Biochemist: What is the target?

Structural biologist: A RelE/ParE family toxin from a type II toxin-antitoxin system of Gemmatimonadaceae, possibly just one domain.

Biochemist: The target sequence is MIEIRWTEHAFENLRGIHAQIALSSPAVAREVAARLWESVGQLRHFPDSGRMVPERRAPDLRELVLPPYRLVYRRHEAVVEILTVFHGTMRFPRRLPGEAR

Our 92-residue minibinder starts as MSEKQFKTFKELEKYLEENAHKGPPEPPHDRYKGFQIVDKLVPDEKDPKKKIEMFAIYDENYNELKMVKTSDEADAFIDEQAEIRKKKEENQ

Structure prediction before any mutation:
């Protein structure tokens, strides 16, 4: 069975996304967080459902496109590791958790 | 790998609500040497219909220090700030 693991960076992304929206609407902030959480939960059953990240040449690096966000994960044999969540209008991050410089 | 994980959305929801006011509302896109780098979209001066990505650099107290156009510039500025901090510590 596939285990879902969130990196500390990805949890901070989620906190920041929630906090920014909650300044205007706590209800919408909750809805966005729930949608991201539920979509990640489906990777337990469908770990390869995300597309390969077009910015990288790494077959184990995949993403869910959950407008307006991109959620990037690394697919291991028994683990899906959630690496980062960012707004899709932004460039792909220079560094992912565990990468140097 | 044995970092904090939540089993249910209710646990995550409680965490998010309790921590909503800790740190800046913009999630960091990148971090380097204790500084936060936040990506922003701003209008292009040459073509205001286009937006360009810029990188805002924040210190540990969430003060915006500088905005630059590239990640290399952000890293170089942070390297410079870290060196200045190191020199101050040596002179104390």
């Amino acid at each position: 069975m596939i285990e879902i693991r969130w990196t500390e960076h990805a949890f901070e992304n989620l906190r920041g996304i929630h906090a920014q929206i909650a300044l205007s609407s706590p209800a919408v902030a909750r809805e966005v967080a729930a949608r991201l959480w539920e979509s990640v939960g489906q990777l337990r059953h469908f770990p390869d459902s995300g597309r390969m990240v077009p910015e990288r040449r790494a077959p184990d690096l995949r993403e869910l496109v959950l407008p307006p966000y991109r959620l990037v994960y690394r697919r291991h044999e028994a683990v899906v590791e959630i690496l980062t969540v960012f707004h899709g209008t932004m460039r792909f991050p220079r560094r992912l958790p565990g990468e140097a410089r | 790998m044995s970092e904090k994980q939540f089993k249910t959305f209710k646990e995550l929801e409680k965490y998010l609500e309790e921590n909503a006011h800790k740190g800046p509302p913009e999630p960091p896109h990148d971090r380097y040497k204790g500084f936060q780098i936040v990506d922003k979209l701003v209008p292009d001066e040459k073509d205001p219909k286009k937006k360009i990505e810029m990188f805002a650099i924040y210190d540990e107290n969430y003060n915006e220090l500088k905005m630059v156009k590239t990640s290399d510039e952000a890293d170089a500025f942070i390297d410079e700030q870290a060196e200045i901090r190191k020199k101050k510590e040596e002179n104390q």

Where does it sit?

Structural biologist: Across a helical face carrying the target's Phe11, Leu14 and Trp37, and along an arginine-rich stretch near the C-terminus. Every structure and every gain, loss or tie here is computed, not measured. Each candidate is compared with the incumbent, the best design so far.

Biochemist: Would E3M+L41M bind any differently from the starting design?

Structural biologist: Essentially no differently, by prediction. Met3 gains contact with the target's Thr7 and Glu8, while Met41 loses leucine's contact with target Met90. The two may cancel, or neither may matter much. The start remains the incumbent.

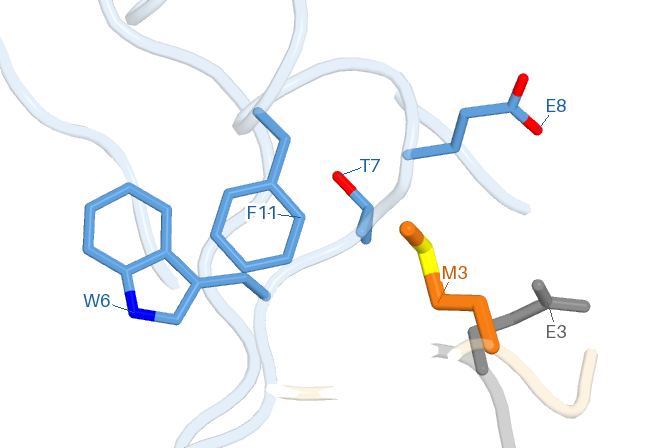
E3M near target Thr7 and Glu8, with the old side chain gray, the new one orange and target residues blue. Here and below, any dashes link polar atoms that lie close in one sampled model; the description keeps to bonds found in a majority of the models.

Biochemist: Is F9R+P25T predicted to be the better binder?

Structural biologist: Yes, and it becomes the incumbent. Phe9 lies against the target's Arg30, Ala33, Ala34 and Trp37; arginine keeps Ala34 and reaches a complementary charge, Glu38. Thr25, which has the backbone NH that proline lacks, forms a backbone hydrogen bond with target Gln20. Either swap could be responsible. Meanwhile, the salt bridge to target Arg30 passes from the binder's Glu13 to its Glu17.

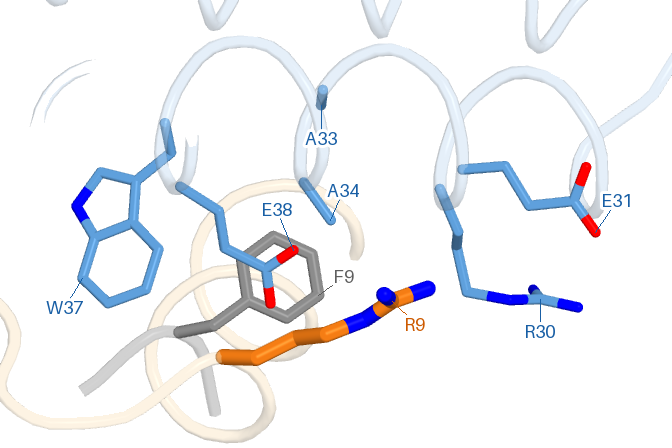
F9R beside target Ala34, Trp37 and Glu38.

Biochemist: Characterise the outcome of R9L+R31K+K33R.

Structural biologist: Impaired binding is predicted. Leu9 touches the target's Trp37 but cannot pair with Glu38. Lys31 gives up arginine's salt bridge to target Glu8, and position 33 has no steady contact either way. The lost charge pairs are a plausible cause.

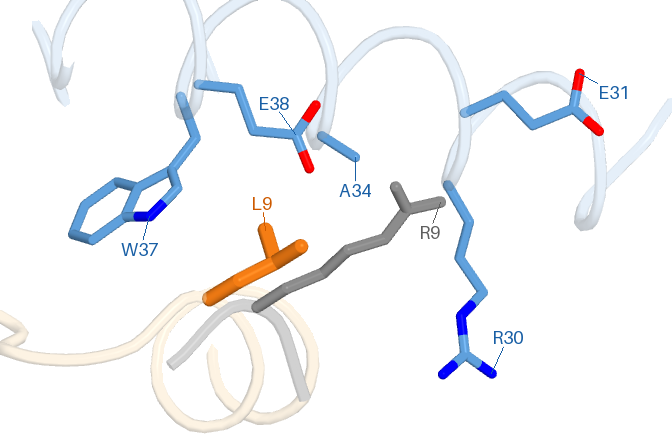
R9L beside target Ala34, Trp37 and Glu38.

Biochemist: How does binding shift, if at all, with F6L+L16I?

Structural biologist: Sharply downward, in the model. Leu6 still meets the target's Phe11, though with a smaller side chain. Ile16, branched close to the backbone, keeps target His18 but loses Arg15, and the binder's Glu17 loses its salt bridge. Packing along this face may have loosened.

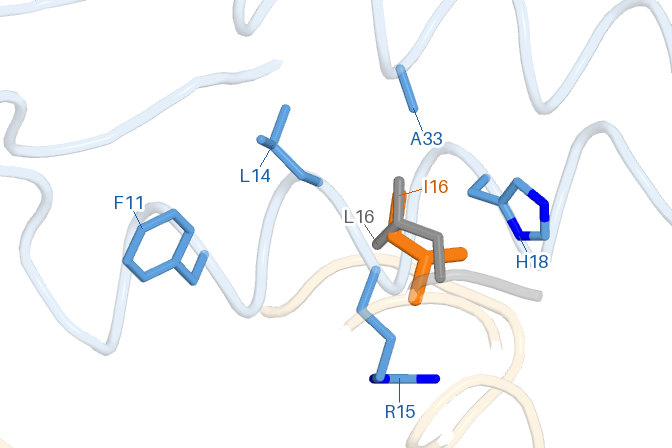
L16I near target Leu14, Arg15 and His18.

Biochemist: Is N19L+D39S+D72E worth it?

Structural biologist: Probably not; predicted binding falls steeply. Leu19 gains contact with the target's Arg15, but the short Ser39 only grazes target Met90. Glu72 keeps aspartate's charge yet loses the salt bridge to target Arg94, suggesting that reach matters too. The binder's Thr25 also loses its backbone hydrogen bond.

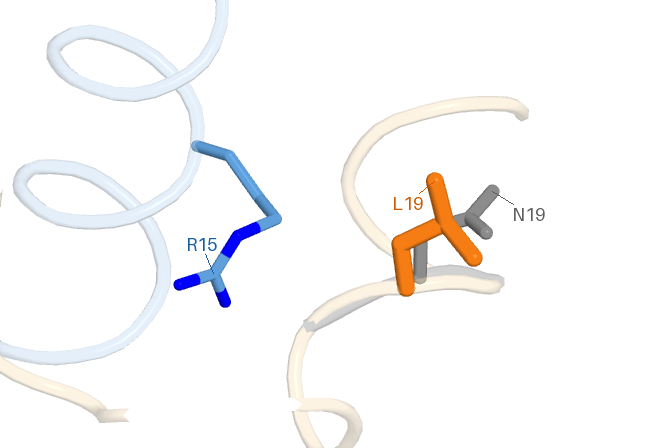
N19L beside target Arg15.

Biochemist: Should I expect Q5W+E13D+D30Y to boost binding?

Structural biologist: No, expect a decline. Trp5 settles against the target's Trp6 and Phe11, but the shorter Asp13 hardly reaches target Arg30. Tyr30 lies against target Arg94 and Arg95 without aspartate's salt bridge to the latter. Added aromatic contact apparently doesn't cover those losses.

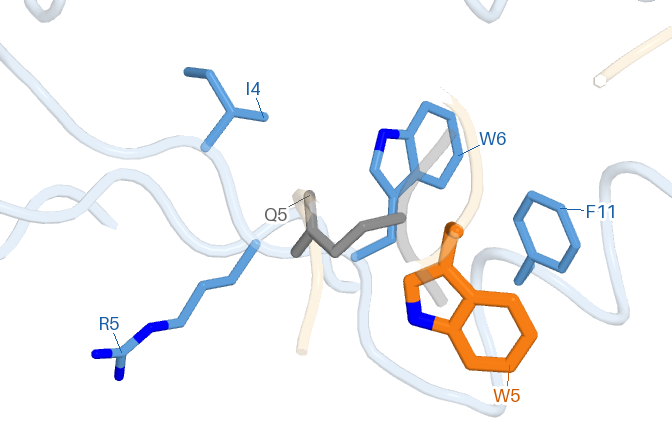
Q5W near target Trp6 and Phe11.

Biochemist: Would F6L+L12F+L16I bind any differently from the incumbent?

Structural biologist: Yes, more strongly by prediction, and all three swaps carry forward. Leu12 touches the target's Leu14 and Trp37; phenylalanine extends that to Phe11, Ala33 and Ala34. Leu6 stays on target Phe11, and Ile16 meets target Leu14, Arg15 and His18. Since F6L+L16I alone fares badly against the same incumbent, L12F makes the difference, probably by filling this hydrophobic patch more fully.

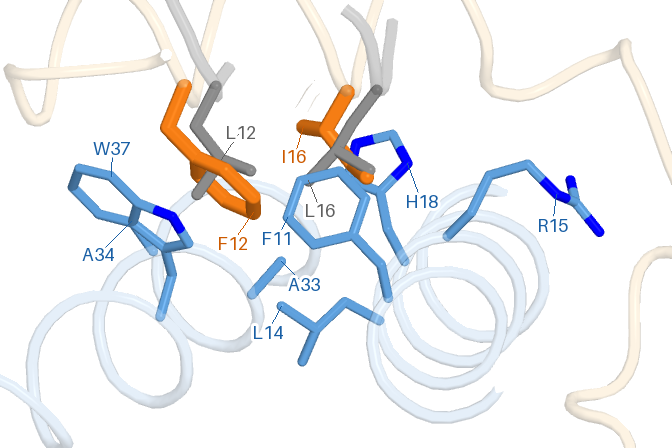
L12F and L16I among target Phe11, Leu14, His18 and Trp37.

Biochemist: Is E13K+A20G+L41M predicted to be the better binder?

Structural biologist: Yes, so it takes over as incumbent. Reversing the charge moves position 13 from the target's Arg30 to a salt bridge with Glu31 and contact with Ala34. Gly20 retains the backbone hydrogen bond to target Arg15, and position 41 makes no steady contact before or after. The binder's Asp30 also picks up target Arg94. The new charge pairs may help, but no swap is isolated.

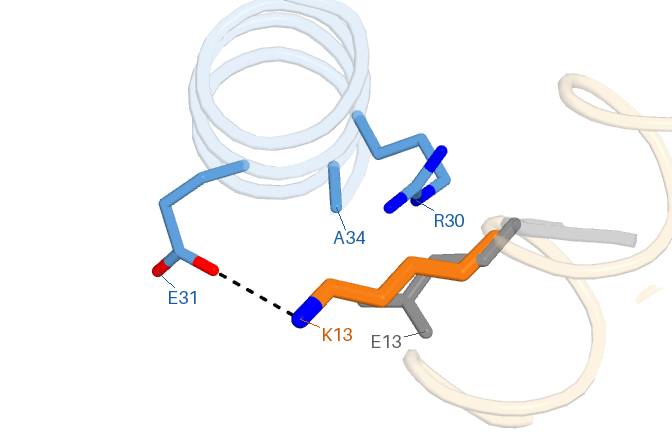
E13K near target Arg30, Glu31 and Ala34.

Biochemist: Characterise the outcome of G23W+H29D+Q36Y.

Structural biologist: Severely impaired predicted binding, with no reliable placement of the binder. In the incumbent, His29 nestles among the target's Phe86, Met90 and Pro93 and hydrogen-bonds to the backbone of Arg91. A charged aspartate probably suits that greasy spot poorly. But bulky rings also replace Gly23, near target Arg15, and Gln36, on target Glu12, so blame is uncertain.

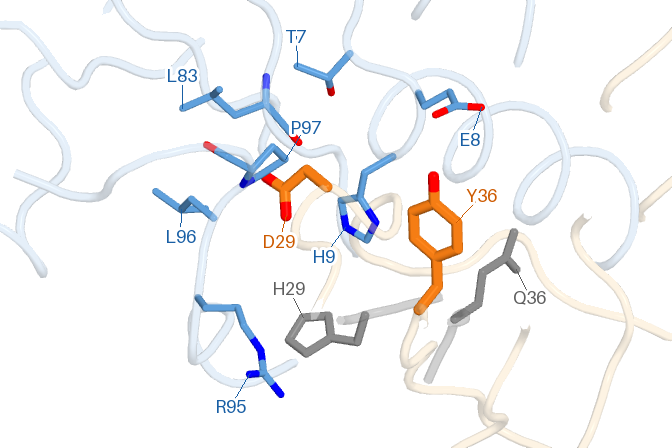
H29D and Q36Y laid onto the earlier design's pose, with target Glu8, His9 and Arg95.

Biochemist: How does binding shift with P27Y+H29Y+S71Q?

Structural biologist: Far downward by prediction, again without a trustworthy arrangement. The incumbent's Pro27 lies against the target's Asn13, Gly16 and Ile17, where tyrosine may not fit. Tyr29 could likewise crowd histidine's niche, and Gln71 enlarges a serine resting on target Arg94. Those explanations are inferences from the old contacts.

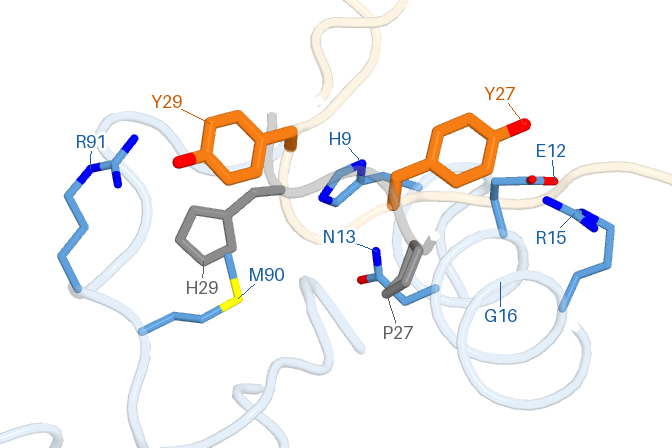
P27Y and H29Y laid onto the earlier design's pose, with target Asn13, Gly16 and Met90.

Biochemist: Is F12M+H21F worth it?

Structural biologist: Probably not; a large drop is predicted. Met12 keeps the target's Ala33, Ala34 and Trp37 but loses Phe11 and Leu14, and the binder's Lys13 loses its salt bridge. Phe21 finds target His18, Ala19 and Ala22, where histidine only brushes Arg15. That seems a poor exchange for a ring spanning the hydrophobic patch.

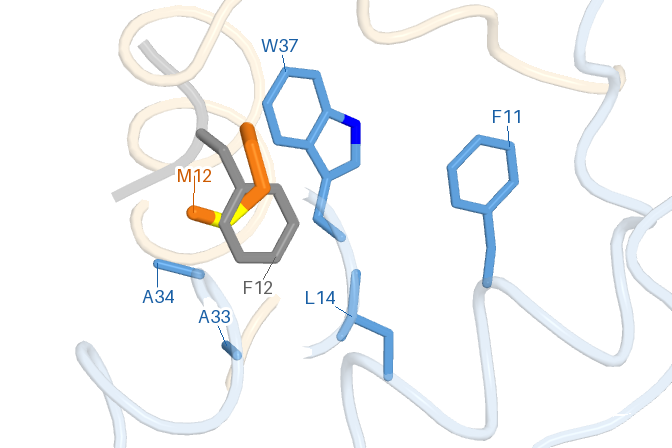
F12M among target Phe11, Leu14 and Trp37.

Biochemist: Should I expect K7F+K13Q to boost binding?

Structural biologist: Yes, a boost is predicted, giving a new incumbent. Lys7 scarcely meets the target's Trp37, whereas Phe7 rests against it and hydrogen-bonds to it through the backbone. Gln13 touches target Arg30 and Ala34 but gives up the Glu31 salt bridge, so that pairing is dispensable here. The binder's Lys4 and Gln5 also gain contacts. Aromatic packing is a plausible contributor, though the swaps come together.

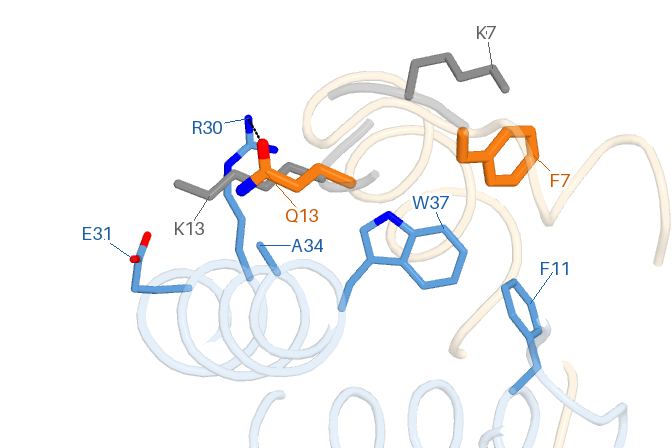
K13Q and K7F near target Arg30, Ala34 and Trp37.

Biochemist: Would F7Y+F12W+P27I bind any differently?

Structural biologist: Yes, much more weakly in the prediction. Tyr7 loses its hold on the target's Trp37. Trp12 keeps target Phe11, Leu14 and Trp37 but not Ala33 or Ala34, and Ile27 loses target Gly16. All three are bigger, so shape seems to count for more than bulk.

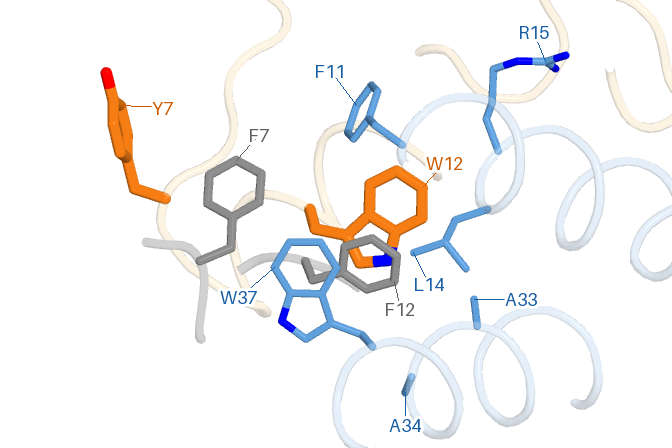
F12W and F7Y near target Phe11, Ala34 and Trp37.

Biochemist: Is K4R+P28I+E53I predicted to be the better binder?

Structural biologist: No, predicted worse. Arg4 adds a salt bridge to the target's Glu8, but Ile53 cannot keep glutamate's bridge to target Arg91. Ile28 preserves the backbone hydrogen bond to target Asn13 while losing His9. The binder's neighbouring Thr25 and Pro27 shed contacts too, perhaps because proline helps shape that loop.

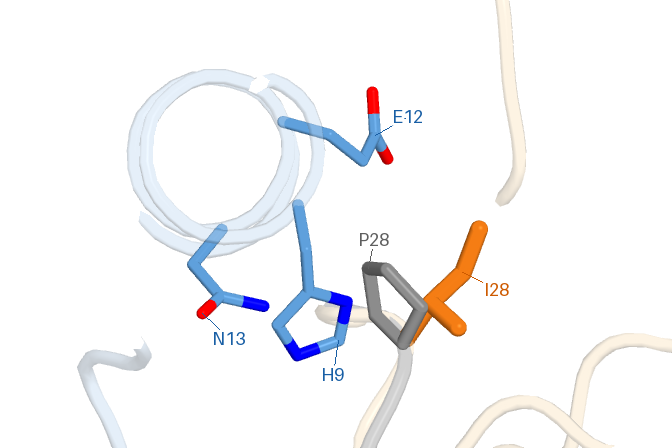
P28I near target His9, Glu12 and Asn13.

Biochemist: Characterise the outcome of Y15H+D75P.

Structural biologist: Heavily impaired binding is predicted, and the binder shifts position. His15 keeps tyrosine's contact with the target's Phe11 and adds Arg15 and a hydrogen bond to Glu12. Pro75, however, forfeits aspartate's salt bridges to target Arg94 and Arg95, and may distort the binder's third helix.

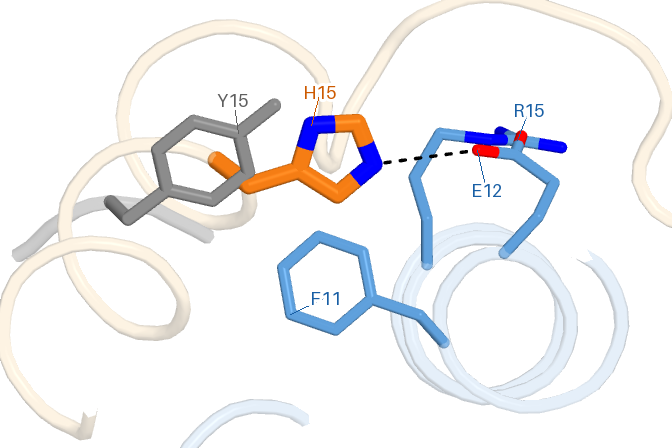
Y15H near target Phe11, Glu12 and Arg15.

Biochemist: How does binding shift with E17K+E26R+S71N?

Structural biologist: Steeply downward, as modelled. Lys17 loses glutamate's salt bridge to the target's Arg30, putting a like charge in its place. Position 26 is marginal before and after, and Asn71 still touches and hydrogen-bonds to target Arg94. The reversal at 17 is the clearest suspect.

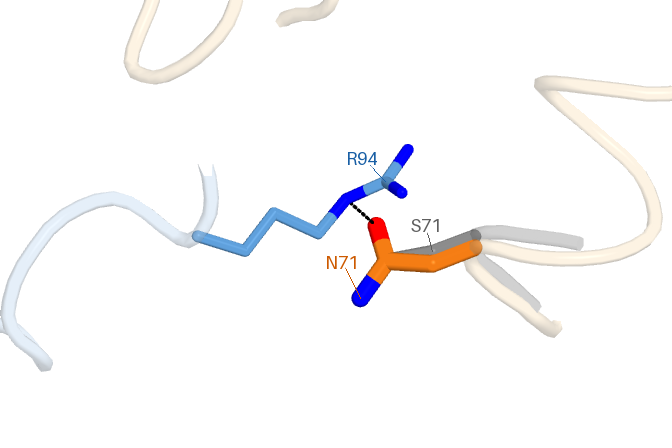
S71N beside target Arg94.

Biochemist: Is G20D+P27E worth it?

Structural biologist: Probably not; predicted binding falls a long way, and no dependable complex emerges. The incumbent's Gly20 sits close enough for a backbone hydrogen bond to the target's Arg15, and Pro27 covers target Gly16 and Ile17. Larger, charged side chains may fit poorly at such close quarters.

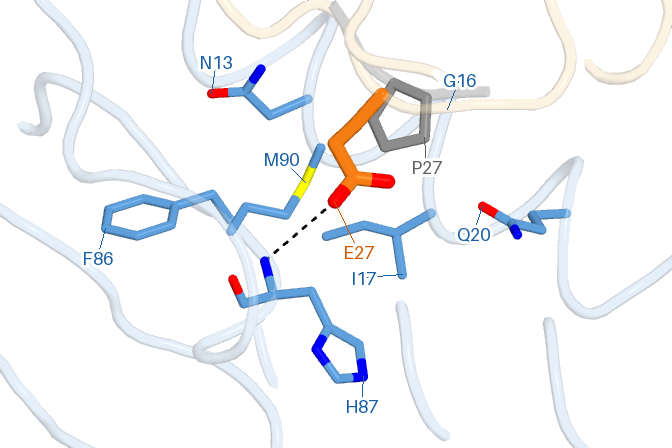
P27E near target Asn13, Gly16 and Ile17.

Biochemist: Should I expect I16A+H29Y to boost binding?

Structural biologist: No, expect a large decline, with the binder's placement unresolved. Alanine probably cannot cover the target's Arg15 and His18 as Ile16 does, and His29 is again replaced. Every candidate that changes His29 lacks a reliable pose, although none changes it alone.

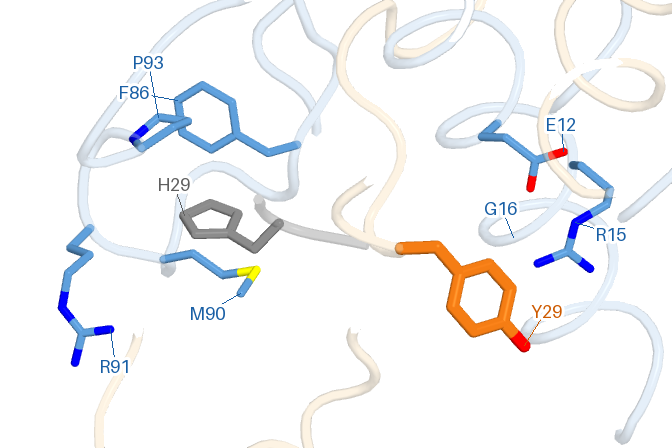
H29Y laid onto the earlier design's pose, with target Phe86, Met90 and Pro93.

Biochemist: Which design comes out best?

Structural biologist: The incumbent from K7F+K13Q, which differs from the start by F6L+K7F+F9R+L12F+E13Q+L16I+A20G+P25T+L41M. It is predicted to bind far better than the start, with a confidently modelled interface.

Its sequence is MSEKQLFTRKEFQKYIEENGHKGPTEPPHDRYKGFQIVDKMVPDEKDPKKKIEMFAIYDENYNELKMVKTSDEADAFIDEQAEIRKKKEENQ

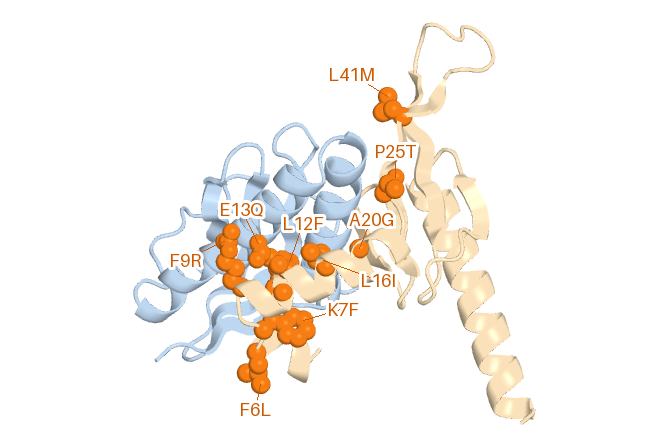
The whole final complex, with the target pale blue, the binder pale orange and side chains that differ from the start as orange spheres.

Biochemist: So what does this target want from a binder?

Structural biologist: The predictions favor hydrophobic side chains of the right shape on its helical face. The binder's Phe12, spanning target Phe11, Leu14 and Trp37, has the best support; candidates with methionine or tryptophan there fare badly. Phe7 covers target Trp37, and Ile16 covers target Arg15 and His18.

Through the middle, they favor keeping the binder's Pro27 and Pro28 against the target helix, His29 among target Phe86, Met90 and Pro93, and backbone hydrogen bonds from a small residue at 20 and from Thr25.

Around these, they favor matched charges: binder Arg9 toward target Glu31 and Glu38, binder Glu17 toward target Arg30, and acids at binder positions 30, 39, 53, 75 and 79 toward the target's C-terminal arginines.

Most swaps come in groups, so the warnings are tentative, but the predictions argue against trading away those acids, putting proline in the third helix, or placing bulk or charge at binder positions 27 and 29.